User: The target is an F-box domain-containing protein from Aspergillus subgen. Circumdati. Where does this 66-residue minibinder sit on it?

Target: MEVPMGCFTKIPMEILLEIASLLDIKCLSNLLAANEDIAAHCLHLVTLPRLVHVIQQIDIDSLMNLLIVGIEPNTTDSEGNTLLAIAMKRSETVEENVPQNGEERAKEKPRQSDKLPELIALLLLCDADPKLPNRYNRLPLDFASLEILKNRELCAALYEEGARVTDLATVGRIYEFYEEASTKT

Starting binder: MLDIELQEAIAFAIIFSDNPEAIEKKLKEIGSPEELIEDILEILAEDEDPPYFVIKRLKEIKKEVR

Predicted starting complex, target first:
């Protein structure tokens, strides 16, 4: 059946593609989620760099829209990293915000880093596979920060889907976290 | 291979146990891997909210080391 898209049905597909190509990924994801015909013609505009950007911004809503419209959850970058591995790598590059310089950062930063576990859980819900190694035989969990590794519920979900570590450096980081935690509670 | 899997499971046991000091003590004792796993499982079973994903993993590893 025809999708009711008033003004969009009056636009030639070539013009629609040109407009869609100018949208940032957040706007594009909303447009694709709103109309299956547009998604069928414009999904190729969702390139890997744009997906990586969505993950790096921890933009759960955009990622959800893109997965719903058919973006492959196990797509990989040039090193063979799945989206899940890229999300885990993001946890490593979420540096501890420098509190001394970060009065503004203190107001804004917790929202994005607090949502990364939710983004990872969304990927798992959408059949992202934590068992897929990259070209260097590293699994997604090998890239996880200590904050991800100490998230009990997320780690339980990852293990249920078969996630493992293959790298002793990751195990060593877990032991370092234990030393910090054991001095208190 | 088996060594890293056991080390991983023990690290998570330490992180999520109510009594990580008891686990550390067992790591320093001389014994078989099977005895170590059994002792850690006993410690974890006494937690108020046991980390069941770790317990499951330790039981799987125990079957491998027999």
């Amino acid at each position: 059946m025809e999708v009711p898209m008033g003004c969009f049905t009056k636009i030639p597909m070539e013009i629609l593609l040109e407009i869609a190509s100018l949208l940032d990924i957040k706007c594009l994801s909303n447009l694709l989620a709103a109309n299956e015909d547009i998604a069928a013609h414009c999904l190729h505009l969702v390139t890997l760099p744009r997906l990586v950007h969505v993950i790096q911004q921890i933009d759960i809503d955009s990622l959800m829209n893109l997965l719903i419209v058919g973006i492959e959850p196990n797509t990989t970058d040039s090193e063979g990293n799945t989206l899940l591995a890229i999300a885990m790598k993001r946890s490593e590059t979420v540096e501890e915000n420098v509190p001394q310089n970060g009065e503004e950062r203190a107001k804004e930063k917790p929202r994005q880093s607090d949502k990364l576990p939710e983004l990872i859980a969304l990927l798992l819900l959408c059949d992202a596979d934590p068992k897929l190694p990259n070209r260097y035989n590293r699994l997604p969990l090998d890239f996880a920060s200590l904050e991800i590794l100490k998230n009990r519920e997320l780690c339980a979900a990852l293990y249920e889907e078969g996630a493992r570590v293959t790298d002793l450096a990751t195990v060593g980081r877990i032991y370092e976290f234990y030393e910090e935690a054991s001095t208190k509670t | 291979m088996l060594d890293i899997e056991l080390q991983e499971a023990i690290a998570f046991a330490i992180i999520f146990s109510d009594n990580p000091e008891a686990i550390e003590k067992k790591l320093k004792e001389i014994g078989s891997p099977e005895e170590l796993i059994e002792d850690i499982l006993e410690i974890l079973a006494e937690d108020e909210d046991p980390p069941y994903f770790v317990i499951k993993r330790l039981k799987e590893i125990k079957k491998e080391v027999r």

Reply: Its first helix lies against a largely helical site near the target's C-terminus, where Y159, V165, I174, Y175 and Y178 offer hydrophobic surface and R152 adds a positive charge. Residues numbered above 66 here are the target's, and the rest are the binder's. All structures and binding effects described are computed predictions, not experimental measurements.

User: What does F16→P/D49→N do in the first round?

Reply: F16 rests against K150, N151 and R152, and D49 forms a salt bridge with R152. The variant is predicted to bind far worse, with no reliable placement on the target. Proline may distort helix 1 and asparagine removes a charge, but their effects can't be separated. The starting design remains the running best.

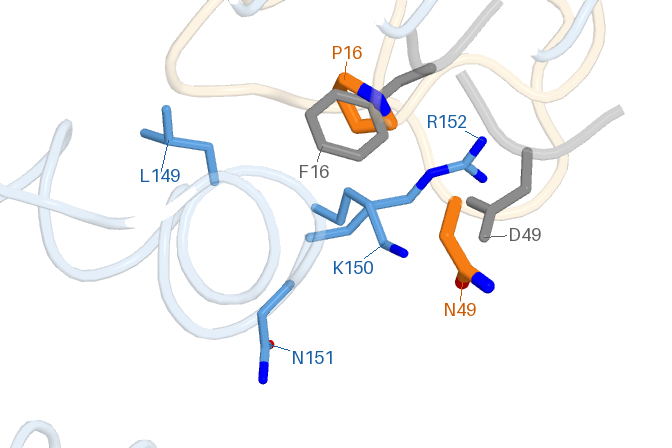
F16→P/D49→N near target K150, N151 and R152, with old side chains gray, new ones orange and target residues blue. Throughout, dashed lines are the polar contacts of just the one model drawn; the text counts only contacts that most of the models share.

User: And I4→F/L27→K?

Reply: I4, in helix 1, touches L168, while L27, in helix 2, has no lasting partner. This pair is predicted to bind better and becomes the running best. F4 spreads across V165 through L168 and V171, and K27 lies against Y175. The ring probably covers more surface, though either mutation could be responsible.

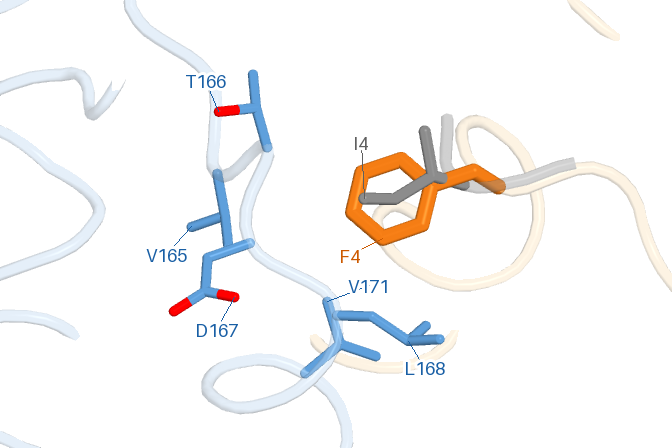
I4→F beside target V165 through L168 and V171.

User: What about I14→W?

Reply: I14 contacts Y175 and Y178 from helix 1. With tryptophan, the design is predicted to bind worse. W14 meets F177 instead, and neighboring I10 and I15 lose their tyrosine contacts, suggesting that the ring is too bulky here.

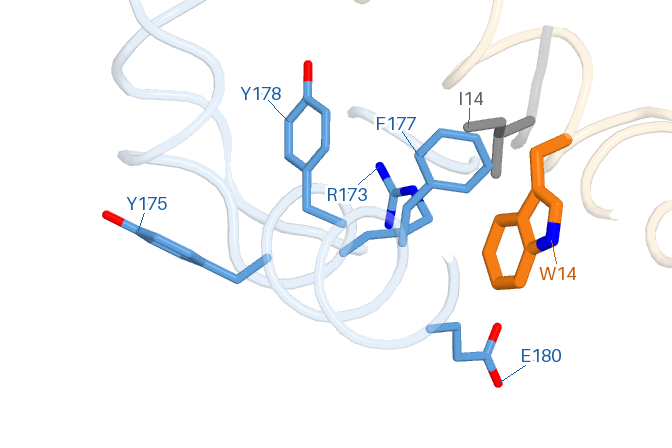
I14→W with target Y175, F177 and Y178.

User: How does E8→W fare?

Reply: E8, in helix 1, hydrogen-bonds to Y159 and the backbone of V165, and touches R164. The mutant is predicted to bind far worse. W8 reaches L141, L149, Y159, V165 and V171, but those hydrogen bonds vanish, and F4, F12 and F16 each lose some packing. Extra hydrophobic contact apparently can't repay that.

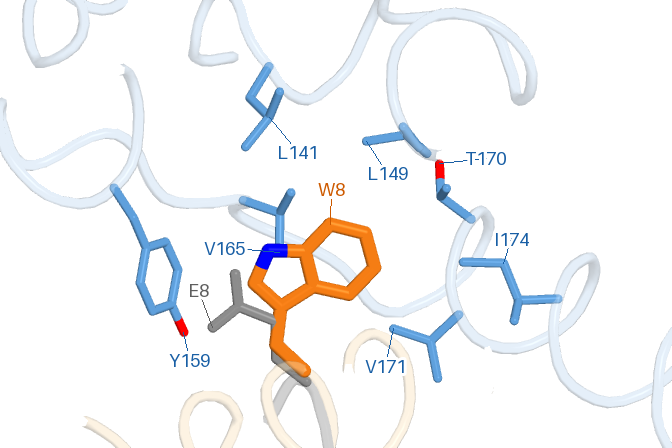
E8→W among target L141, L149, Y159 and V165.

User: What happens with F12→M/E24→L?

Reply: F12, in helix 1, nestles among L149, C155, Y159 and V165, while E24, in helix 2, only grazes Y175, Y178 and E179. Together the mutations give a design predicted to bind worse. L24 settles against Y178 and E179, but M12 keeps only V165, and E8 loses its bond to Y159. Losing the aromatic ring is a plausible cause.

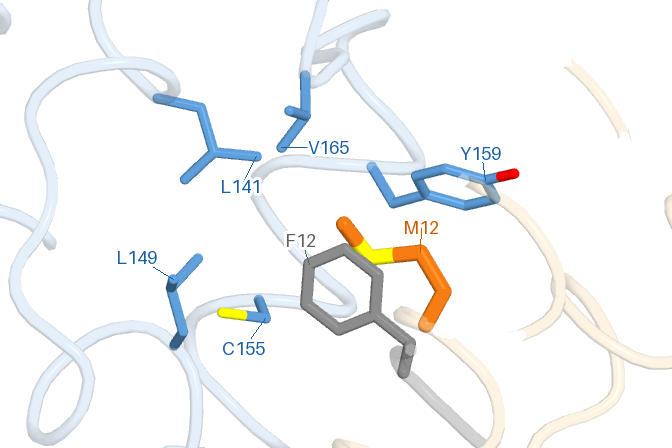
F12→M with target L149, C155, Y159 and V165.

User: And I15→K/E21→D?

Reply: I15, in helix 1, touches L149, K150, I174 and Y178, and E21, in helix 2, brushes S182. This variant is predicted to bind far worse and has no dependable pose. Putting lysine's charge in a mostly nonpolar spot is the likelier problem, though it isn't tested alone.

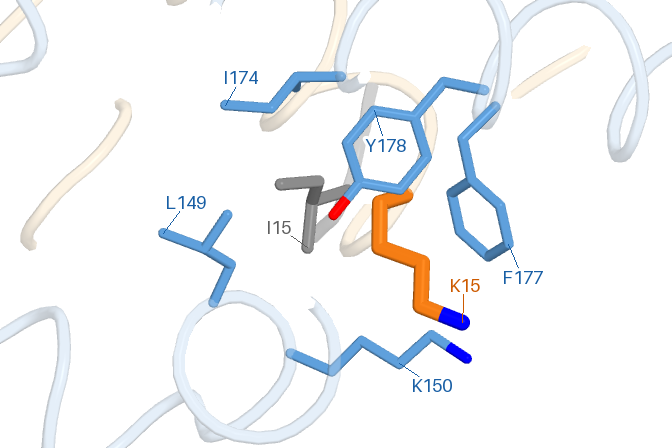
I15→K near target L149, K150, I174 and Y178.

User: What does F12→P/K27→Q give?

Reply: F12 occupies the patch around Y159, and K27 leans on Y175. The result is predicted to bind far worse, and its position is too uncertain to assign contacts. Proline removes the ring and probably disrupts helix 1, while glutamine's share is unknown.

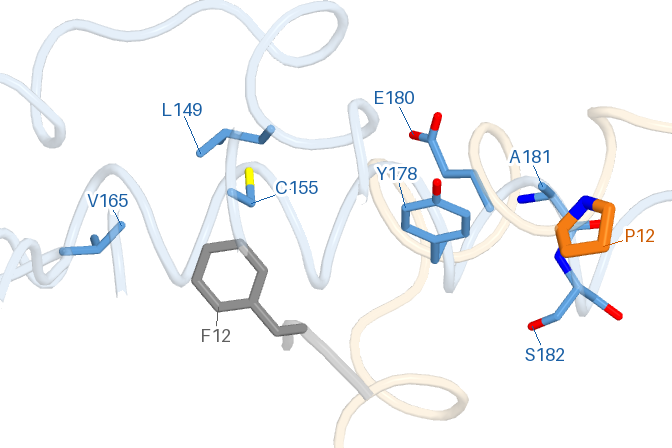
F12→P, overlaid on the earlier design's pose, with target L149, C155 and V165.

User: How about K27→G/D49→E?

Reply: K27 contacts Y175, and D49 pairs with R152 from a loop. This round's design is predicted to bind worse. G27 loses the tyrosine, and E49 keeps a backbone hydrogen bond to R152 but no salt bridge. Either loss could matter, as could glycine's tendency to loosen helices.

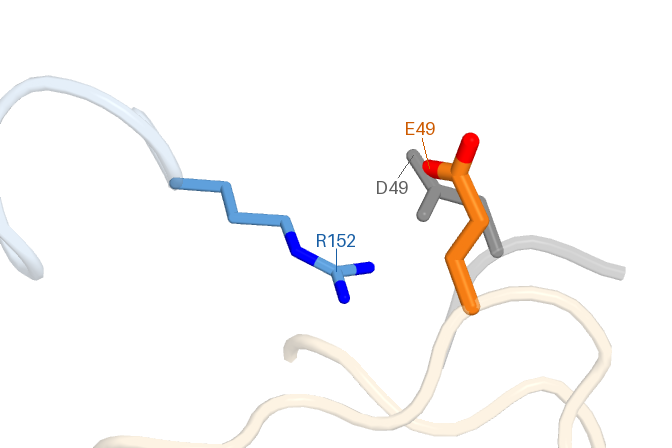
D49→E beside target R152.

User: And Q7→L?

Reply: Q7, in helix 1, lies against Y175 and makes a backbone hydrogen bond with it. The leucine version is predicted to bind better and becomes the running best. L7 keeps only the hydrogen bond, and a salt bridge from K28 to E179 disappears, so the contacts don't explain the gain. Leucine's preference for helices may contribute.

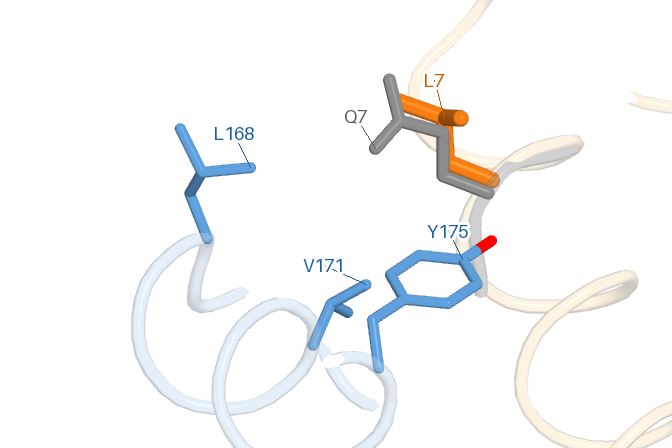
Q7→L near target L168, V171 and Y175.

User: What does F16→Y do?

Reply: F16 touches K150, N151, R152 and C155, with a backbone hydrogen bond to R152. With the added hydroxyl, the binder is predicted to bind worse. Y16 gains a hydrogen bond to the backbone of L149 but leaves N151 and C155, perhaps because satisfying the hydroxyl shifts the ring.

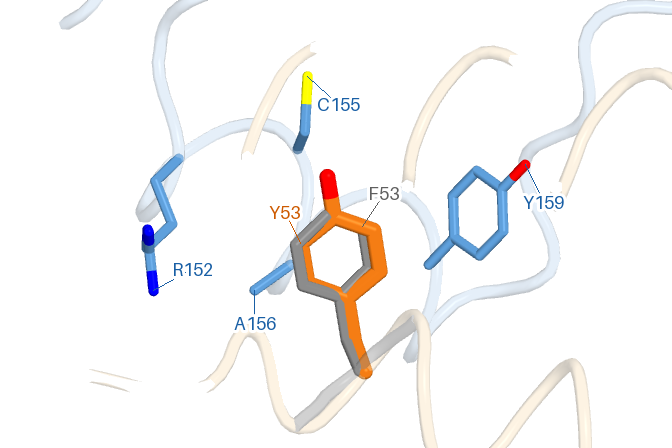
F53→Y, from a separate round, overlaid on the earlier design's pose with target C155, A156 and Y159.

User: Stepping back one round, what about I15→E/F53→Y, made from the same running best just before F16→Y?

Reply: I15 sits against K150, I174 and Y178, and F53, in helix 4, against C155, A156 and Y159. The pair is predicted to bind far worse, with no trustworthy placement. A charge at position 15 again seems costly, although tyrosine's hydroxyl may also interfere.

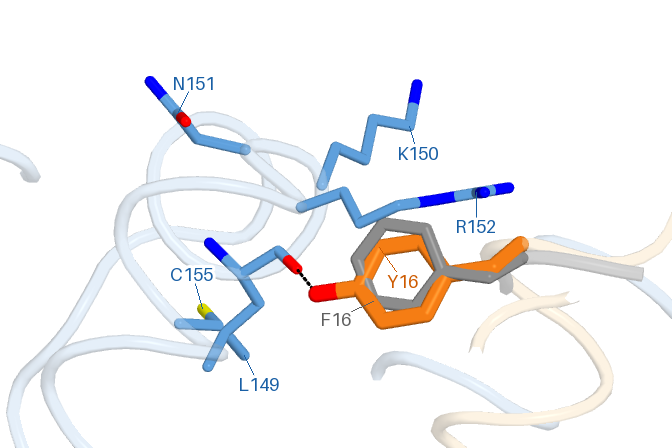
F16→Y, from a separate round, with target L149 through R152 and C155.

User: Moving on from F16→Y, what comes of F16→W/P51→V?

Reply: F16 lies along K150 through R152 and C155, and loop residue P51 just skims R152. This design is predicted to bind far worse and finds no convincing pose. Tryptophan may be too large, or the loop may need proline's rigidity.

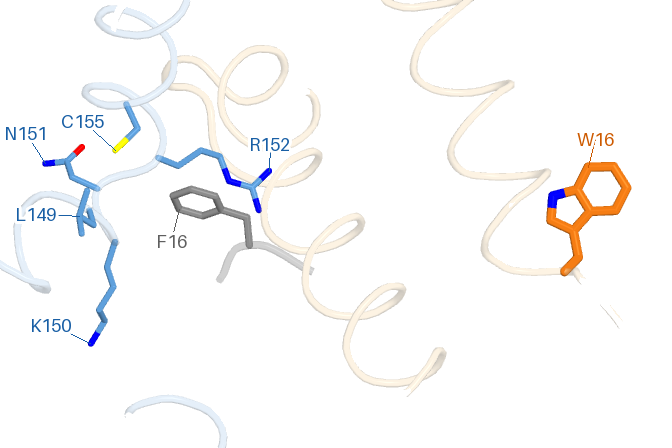
F16→W, overlaid on the earlier design's pose, with target K150, R152 and C155.

User: And E35→R?

Reply: E35, in helix 3, makes no persistent contact with the target. The mutant is predicted to bind about equally well, so the running best stays. R35 also has no partner, which probably explains why reversing the charge matters little.

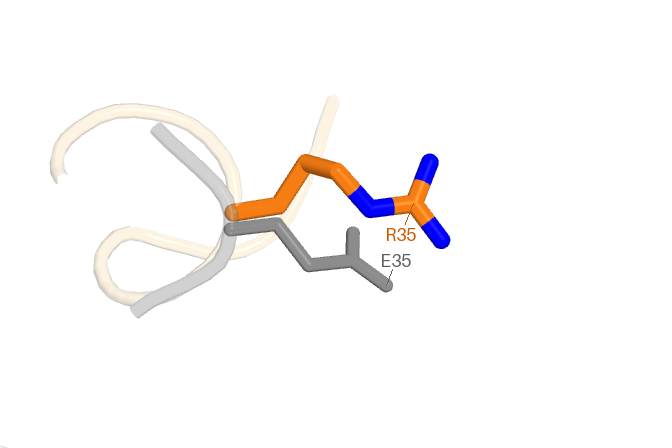
E35→R, with no target residue close enough to draw.

User: What about F16→L/E24→L?

Reply: F16 still lies by R152 and C155, while E24 now has no steady partner. The combination is predicted to bind better and becomes the running best. L16 keeps the backbone hydrogen bond and fits against R152, C155 and A156, L24 meets Y178 and E179, and D18 gains a salt bridge to R152. The smaller leucine may fit better at 16. E24→L also appears in an earlier losing pair, and neither mutation is isolated.

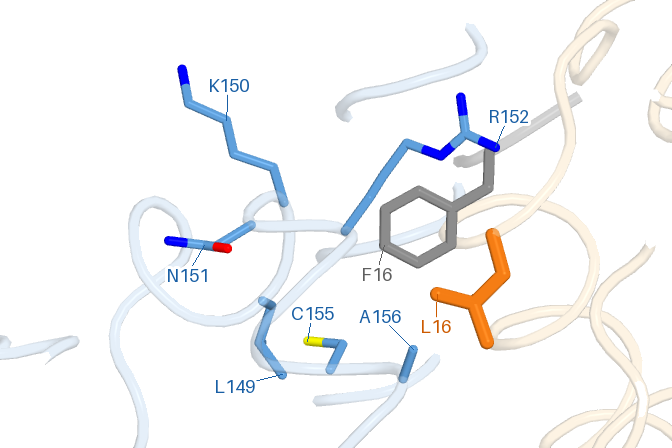
F16→L with target R152, C155 and A156.

User: How does E21→K fare?

Reply: E21 now rests on S182. With lysine, predicted binding is essentially unchanged, and the mutation isn't kept. K21 retains S182 and adds a hydrogen bond to T185, which may be too exposed to water to contribute much.

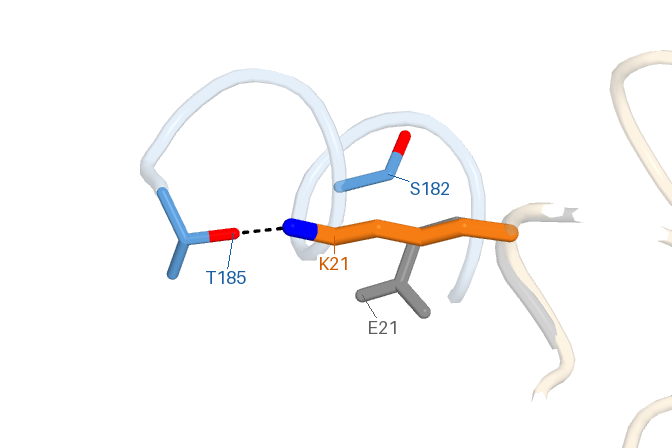
E21→K near target S182 and T185.

User: And L7→F/I15→N?

Reply: L7 contacts Y175, and I15 touches C155, I174 and Y178. The variant is predicted to bind far worse. F7 adds L168 and V171, and N15 hydrogen-bonds to Y178 and the backbone of L149, but F12 loses L141 and L16 loses C155 and A156. Burying a polar group at 15 may cost more than those bonds return, though F7 could share the blame.

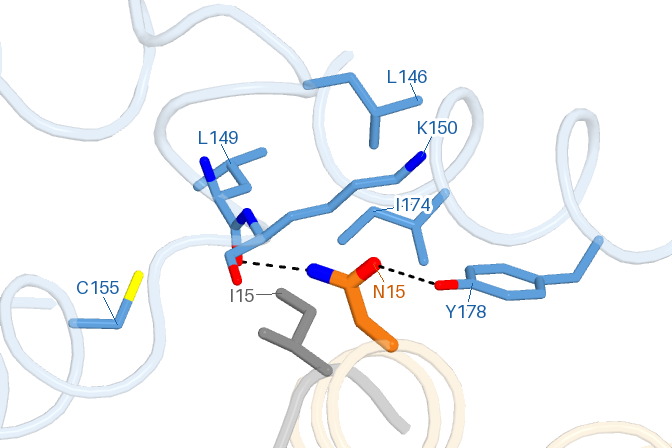
I15→N among target L149, C155, I174 and Y178.

User: Which design is best overall, and what does this target want?

Reply: The best carries I4→F/Q7→L/F16→L/E24→L/L27→K and is predicted to bind far better than the start.

Its sequence: MLDFELLEAIAFAIILSDNPEAILKKKKEIGSPEELIEDILEILAEDEDPPYFVIKRLKEIKKEVR

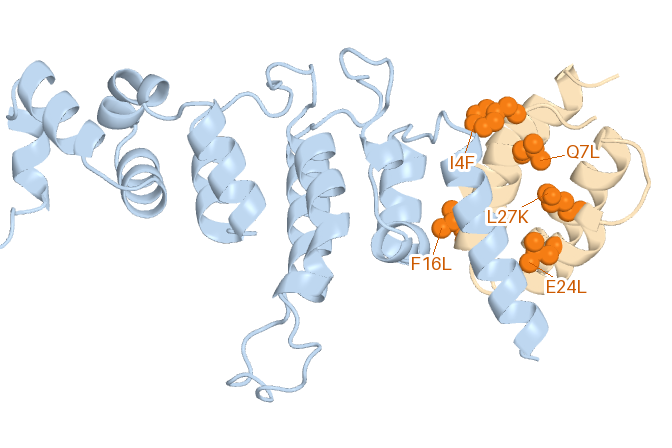
The final complex, with the target pale blue, the binder pale orange and side chains that differ from the start as orange spheres.

The predictions favor an intact helix 1 with a closely fitted hydrophobic face: aromatic F4 by L168, aromatic F12 by Y159, and aliphatic L7, I14 and I15 along I174, Y175 and Y178. They favor glutamate over tryptophan at 8, where it bonds to the backbone of V165, and the best design places a compact L16 and an acidic D18 by R152. L24 and K27 add support from helix 2, while F53, V54 and R57 cover Y159. The evidence for F4, F12, I15, L16, L24 and K27 comes from paired mutations.

The predictions argue against proline in helix 1, charged or polar residues at 15, tryptophan at 8 or 14, and rings larger than phenylalanine at 16. New contacts alone don't ensure better predicted binding, especially when they displace existing packing.